This site asks a binder to satisfy two kinds of chemistry at once. Nonpolar side chains from a helix and neighbouring strands lie beside loops of small and polar residues, so a partner must cover hydrocarbon without leaving buried polar groups short of hydrogen bonds. The target is a bacterial putative Se/S carrier protein-like domain-containing protein, and the binder is a nanobody.

Target sequence: MAQGVILFPSIHFALRAEKLVKQKGILHKLIPVPRHLSSDCGVCLRVPWEKKEEVLGILGQGSVKVDGAHPLPDKS

Starting nanobody: EVQLVESGGGLVQPGRSLTLSCAASGFSLSGSSAGWYRQAPGKQRELVAAINRGGTEYADSVKGRFTISRDNAKNSIYLQMNSLRPEDTALYYCAAFDSRRAELYWGQGTQVTVSS

Every structure here is modelled, and every verdict on binding is a prediction from that model rather than a measurement. Numbering runs sequentially along each chain, without an antibody scheme. Each round mutates the reference, meaning the best binder so far. The first reference is the starting nanobody, which has no reliable placement on the target.

## Round 1: E57L

Placed in the reference, E57L seems unfavorable to predicted binding. It exchanges a CDR2 carboxylate for a hydrophobic side chain. Neither design docks convincingly, so contacts cannot explain the decline, and the binder keeps Glu57.

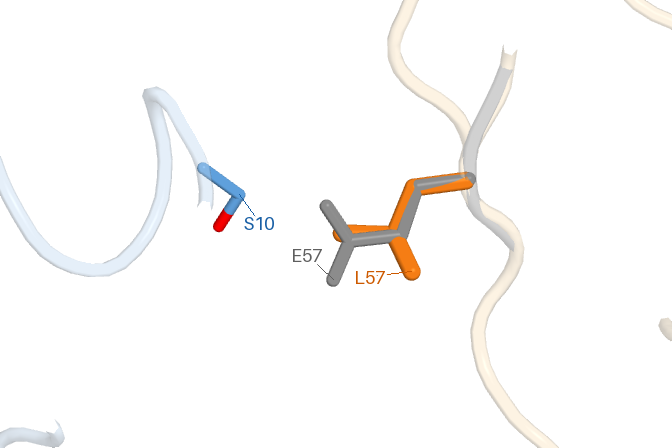
E57L near target Ser10, with the old binder laid onto the new pose, the old side chain gray, the new one orange and the target blue. These views use one predicted model apiece and draw its polar contacts as dashes; the text counts only contacts that most of the models share.

## Round 2: N52D and A102E

Of the reference and the N52D/A102E variant, the better predicted binder is by far the variant, which becomes the reference. A defined pose now appears. In CDR2, Asp52 hydrogen-bonds to the backbone of target Ile11 and Gly42 and rests against Cys41. In CDR3, Glu102 makes a backbone hydrogen bond with target Lys29 and lies along Lys29, Ile31 and Pro32.

A carboxylate is a good acceptor for backbone NH groups, while glutamate also offers methylenes for packing and a charge complementary to lysine. Either mutation, or both, could account for the gain.

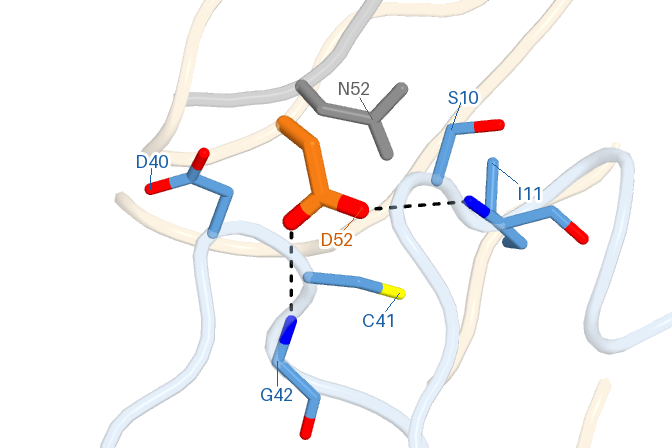
N52D among target Ser10, Ile11, Asp40, Cys41 and Gly42.

## Round 3: L104F

L104F is predicted to leave the nanobody better able to bind, and it is carried forward. In CDR3, Leu104 reaches only target Leu15, whereas Phe104 meets Ile11, Leu15, Leu30 and Val43. The broader ring probably fills the nonpolar space between helix and strands more completely. Elsewhere, binder Ala50 gains contact with target Ile11 as binder Ser33 loses it, and binder Arg53 gives up a hydrogen bond to the backbone of target Ser39.

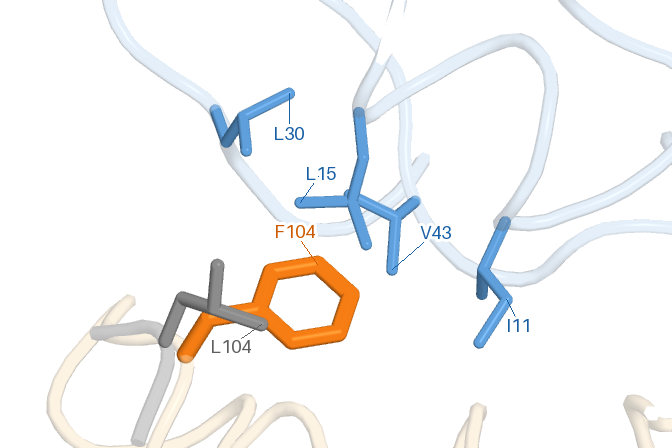
L104F beside target Ile11, Leu15, Leu30 and Val43.

## Round 4: E102W and F104Y

With E102W and F104Y included, the binder is expected to fall far short of the reference. No dependable pose remains. Tryptophan replaces the flexible acid beside target Lys29 with a bulky ring, and tyrosine brings a hydroxyl to the hydrocarbon around target Leu15 and Leu30. Crowding or an unsatisfied polar group could be responsible.

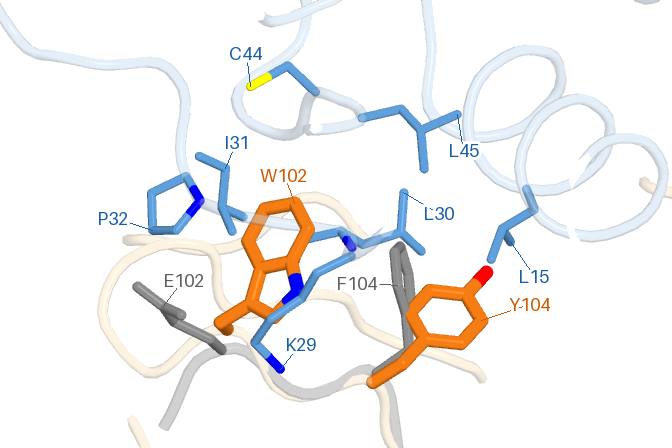
E102W and F104Y laid onto the earlier pose, near target Leu15, Lys29, Leu30, Ile31 and Pro32.

## Round 5: D52E and S99N

Together, D52E and S99N appear unfavorable to modelled binding. In the current reference, Asp52 contacts target Cys41 and hydrogen-bonds to the Gly42 backbone. Glu52 keeps both and adds a bond to the Ile11 backbone, while binder Asn99 touches target Pro32 as serine does. However, binder Arg53 loses its packing against target Asp40. The longer acid may displace its neighbour, though the amide at 99 could also carry a cost.

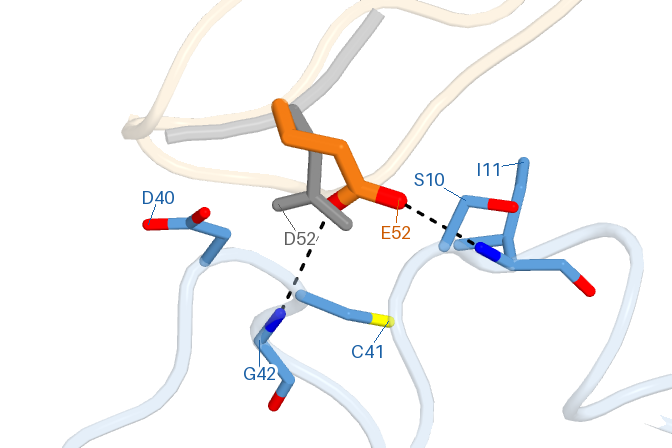
D52E with target Ser10, Ile11, Asp40, Cys41 and Gly42.

## Round 6: R53N and E102M

Between the reference and the R53N/E102M variant, the prediction strongly favors the reference. The variant cannot be placed with confidence. In the reference, Arg53 lies against target Ser39 and Asp40, and Glu102 against target Lys29. Each mutation thus removes a charge next to an opposite one, which suggests lost electrostatic complementarity without showing which pair matters more.

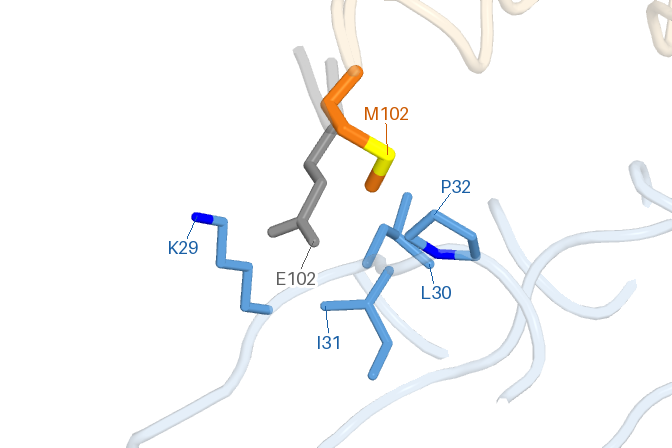
E102M alongside target Lys29, Leu30, Ile31 and Pro32.

## Round 7: A50V and F104N

A50V with F104N is computed to leave the nanobody much less able to bind, and its pose becomes uncertain. Asparagine is small and polar, a poor substitute for a phenyl ring against the target's hydrophobic patch. Valine also adds branching where binder Ala50 already meets target Ile11, so the pair may underfill one spot and overfill another.

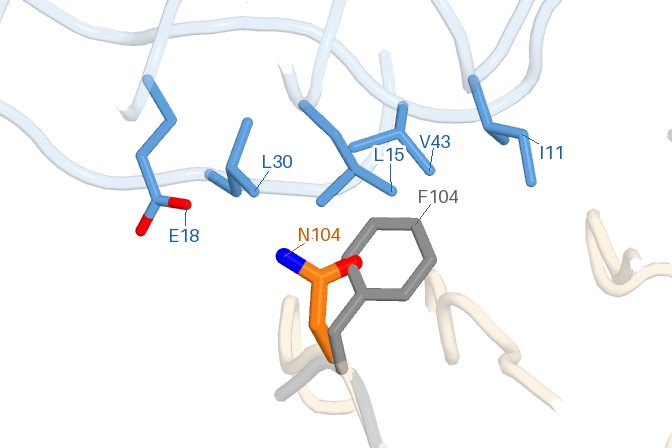
F104N laid onto the earlier pose, with target Ile11, Leu15, Glu18, Leu30 and Val43.

## Round 8: G35M and F97W

As long as it carries G35M and F97W, the binder is predicted to trail the reference badly. In the reference, Gly35 of CDR1 only grazes target Ile11, and Phe97 of CDR3 nestles against target Leu30, Ile31, Pro32 and Val43. Enlarging both leaves no credible pose, perhaps because the centre of the interface lacks the room.

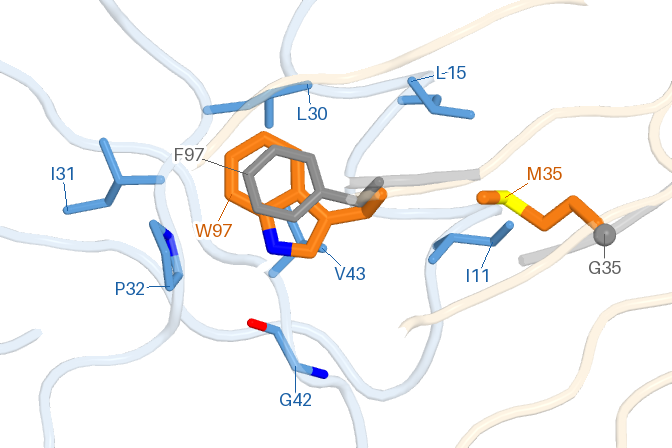
G35M and F97W laid onto the earlier pose, near target Ile11, Leu30, Ile31, Pro32 and Val43.

## Round 9: S33P

In the model, adding S33P to the reference is unfavorable to binding. Ser33 in CDR1 hydrogen-bonds to the backbone of target Gly42. Proline trades that bond for packing against target Ile11, Gly42 and Val43, and binder Arg53 regains its bond to the target Ser39 backbone. These gains apparently fail to offset the lost hydroxyl or proline's constraint on the loop.

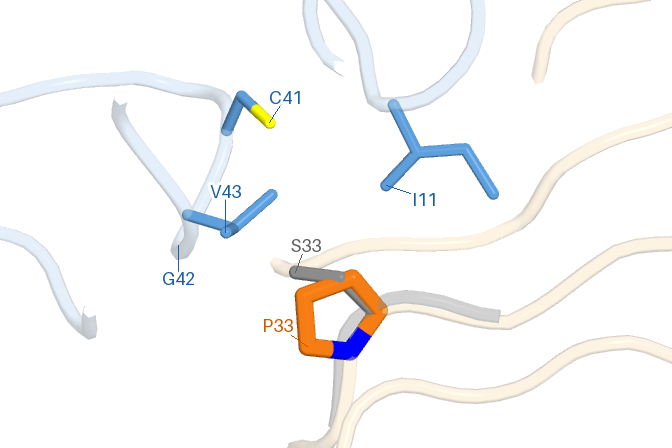
S33P next to target Ile11, Cys41, Gly42 and Val43.

## Round 10: D52Q

Of the reference and the D52Q variant, the better computed binder is the reference. Gln52 leaves aspartate's partners, target Cys41 and Gly42, to touch Ser10 and bond to the Ile11 backbone. Binder Arg53 loses target Asp40, as in round 5. A short, charged side chain seems to suit this loop better than a longer, neutral one.

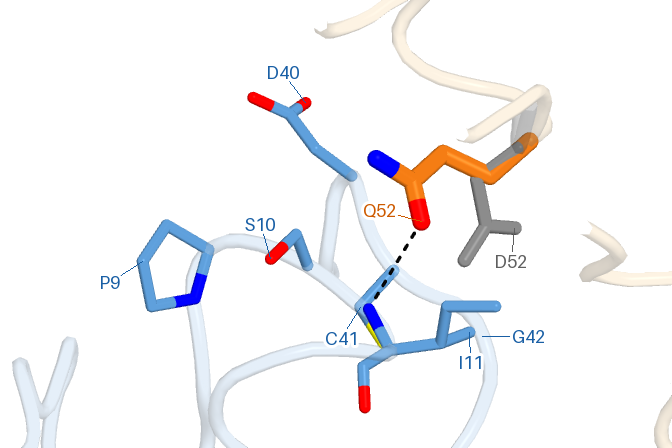
D52Q amid target Pro9, Ser10, Ile11, Asp40, Cys41 and Gly42.

## Round 11: E102D and F104W

E102D with F104W is expected to leave the nanobody far less able to bind. The variant has no trustworthy placement. Aspartate keeps the charge but offers less chain to lay along target Lys29, Ile31 and Pro32, and tryptophan may be too large for the space binder Phe104 occupies. Preserving chemical class at both positions is not enough.

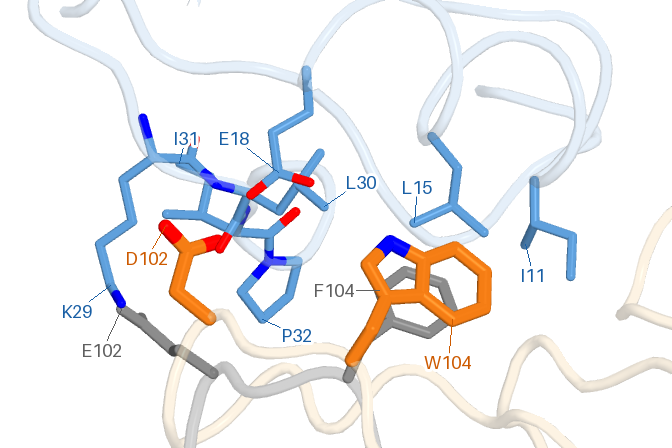
E102D and F104W laid onto the earlier pose, near target Ile11, Leu15, Lys29, Leu30 and Pro32.

## Round 12: D52N and E102A

With D52N and E102A restoring the starting residues, the binder is predicted to underperform the reference by a wide margin. Asn52 touches target Asp40 and Cys41 but bonds to the backbone of Pro9 instead of Gly42. Binder Ala102 loses target Lys29 and Ile31, keeping only Pro32.

The neighbours rearrange too. Binder Ser33 switches its bond from target Gly42 to Cys41 and replaces binder Ala50 against target Ile11, while the backbone bond with target Asp40 passes from binder Gly54 to Arg53. The two acids, taken together, seem to hold the loops in a more favorable alignment.

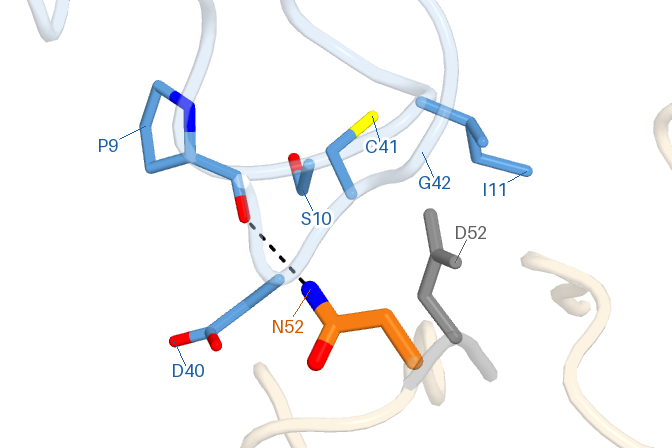
D52N with target Pro9, Ile11, Asp40, Cys41 and Gly42.

## Round 13: G35A and G54E

G35A and G54E together seem highly unfavorable to predicted binding, and no clear pose survives. In the reference, Gly54 pairs backbone to backbone with target Asp40. Glutamate may restrict that CDR2 turn and bring like charges together, while alanine at binder position 35 could crowd target Ile11.

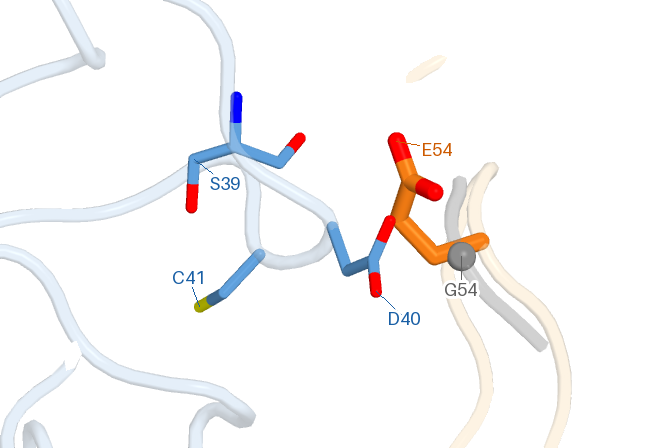
G54E laid onto the earlier pose, beside target Ser39, Asp40 and Cys41.

## Round 14: S30I and S99A

Between the reference and the S30I/S99A variant, the better modelled binder is the variant, which becomes the reference. Binder position 30 in CDR1 makes no consistent target contact as either residue, and Ala99 in CDR3 rests on target Pro32 just as Ser99 does. A methyl group may suit the proline ring better than a hydroxyl, but the contacts neither explain the gain nor assign it to one mutation.

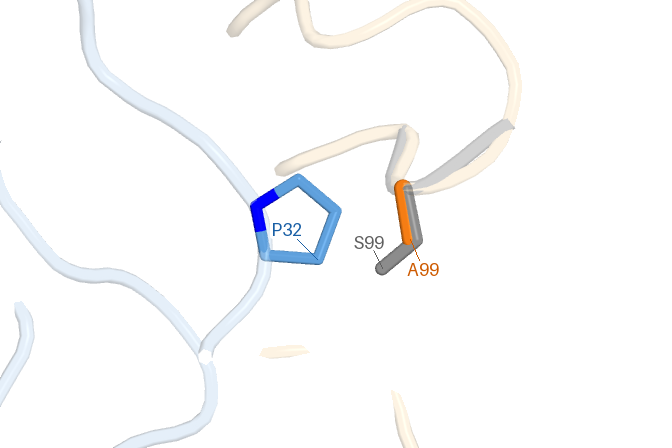
S99A beside target Pro32.

## Round 15: D52G and F104P

D52G with F104P is predicted to leave the nanobody much less able to bind, with no settled pose. Glycine removes the carboxylate that bonds to target Gly42. Proline is unlikely to span target Ile11, Leu15, Leu30 and Val43, and it may distort CDR3. Both the polar and nonpolar parts of the interface probably suffer.

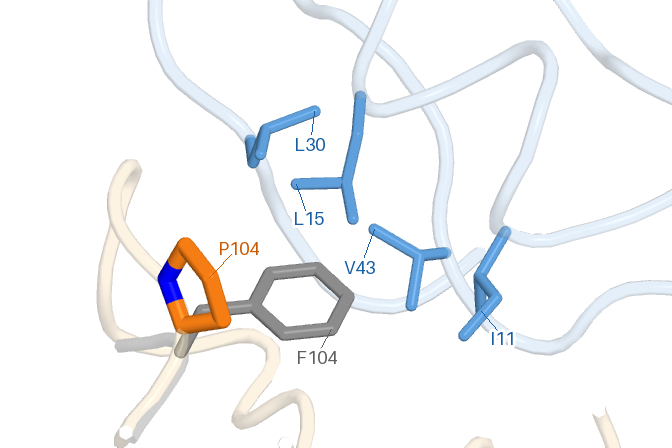
F104P laid onto the earlier pose, with target Ile11, Leu15, Leu30 and Val43.

## Round 16: A99R and E102A

Carrying A99R and E102A, the binder is expected to underperform the reference. Arg99 still touches target Pro32, and binder Arg53 gains contact with target Cys41 and Gly42. Binder Ala102 retains the backbone bond to target Lys29 but loses glutamate's packing along Lys29, Ile31 and Pro32. That loss, or a more positive CDR3 near the lysine, could explain the decline.

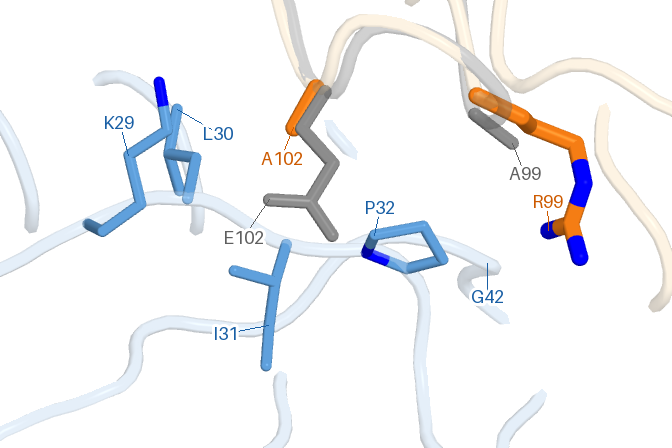
A99R and E102A near target Lys29, Leu30, Ile31, Pro32 and Gly42.

## Round 17: R53K and F104Y

Placed in the reference, R53K and F104Y appear strongly unfavorable to computed binding, and the docking becomes unreliable. Lysine keeps the charge near target Asp40 but lacks arginine's flat guanidinium group. Tyrosine at binder position 104 again accompanies a large decline, consistent with a poorly tolerated hydroxyl, although it is never tested alone.

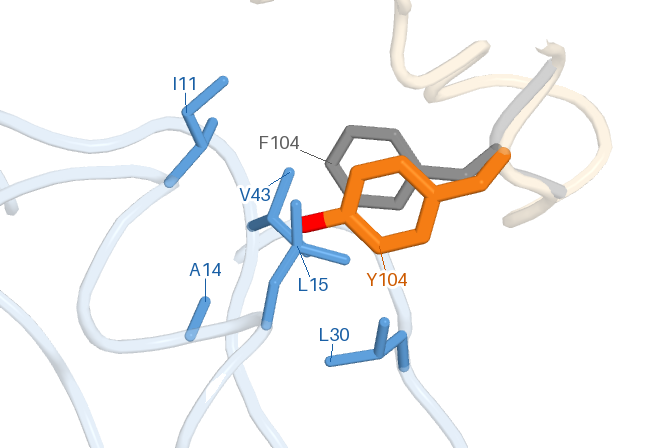
F104Y laid onto the earlier pose, among target Ile11, Ala14, Leu15, Leu30 and Val43.

## Round 18: D52G and E57D

Of the reference and the D52G/E57D variant, the reference is by far the better predicted binder. Asp57 preserves glutamate's hydrogen bond to target Ser10 and adds packing there, but binder Gly52 only brushes target Asp40 and Cys41. Target Gly42 loses its bonds from binder positions 52 and 33, the latter moving to the target Cys41 backbone. Binder Arg53 trades its packing against target Ser39 and Asp40 for a backbone bond with Asp40. These changes point toward D52G as the larger cost, without isolating it.

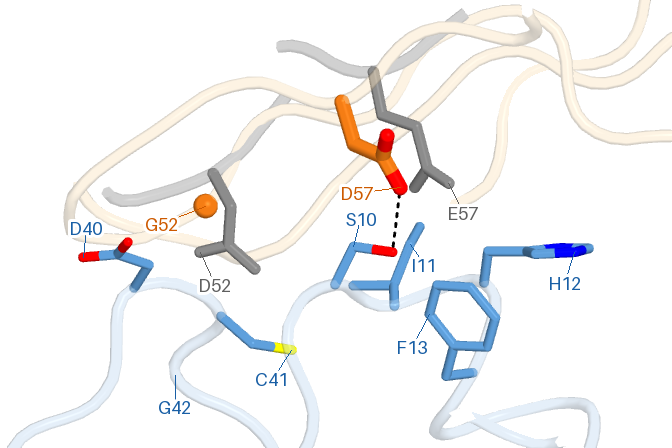
D52G and E57D near target Ser10, Ile11, Asp40, Cys41 and Gly42.

## The design and what the site favors

The best design is the reference from round 14, which carries S30I, N52D, S99A, A102E and L104F. It has a confidently modelled interface and is predicted to bind far better than the start.

Final nanobody: EVQLVESGGGLVQPGRSLTLSCAASGFSLIGSSAGWYRQAPGKQRELVAAIDRGGTEYADSVKGRFTISRDNAKNSIYLQMNSLRPEDTALYYCAAFDARREEFYWGQGTQVTVSS

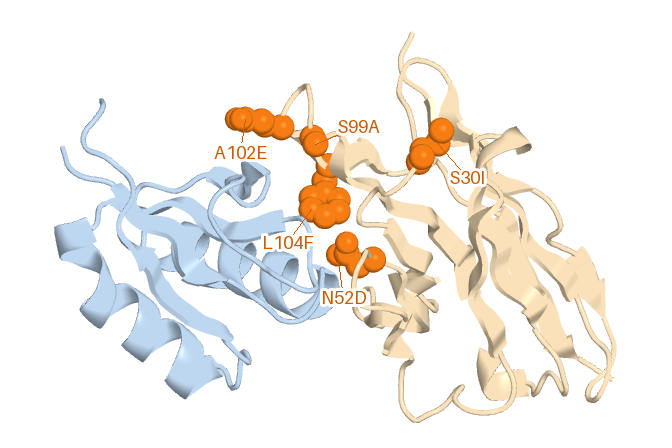
The whole final complex, with the target pale blue, the binder pale orange and side chains that differ from the start as orange spheres.

On the target's nonpolar surface, the predictions favor phenylalanine at binder positions 97 and 104, with the most direct evidence at 104. Around these rings, binder Ala50 covers target Ile11 and binder Ala99 meets target Pro32. The nanobody's framework also takes part, with Tyr37 and Trp106 against target Leu15 and Leu47 against target His12, though these positions remain untested.

At the target's loops, the predictions favor short hydrogen-bonding side chains, with binder Asp52 and Ser33 both engaging the target Gly42 backbone. They also favor keeping binder Arg53 and Gly54 beside target Asp40, binder Glu57 at target Ser10 and, along the strand, binder Glu102 beside target Lys29.

Single mutations argue against proline at binder position 33, glutamine at 52 and, in the starting design, leucine at 57. Paired mutations caution, less specifically, against extra bulk at 35, 50, 54 and 97, against replacing Arg53 or Glu102, and against polar groups, proline or a larger ring at 104. Overall, the predictions favor closely fitted phenyl rings bordered by acids of suitable length, and extra contacts alone do not ensure a gain.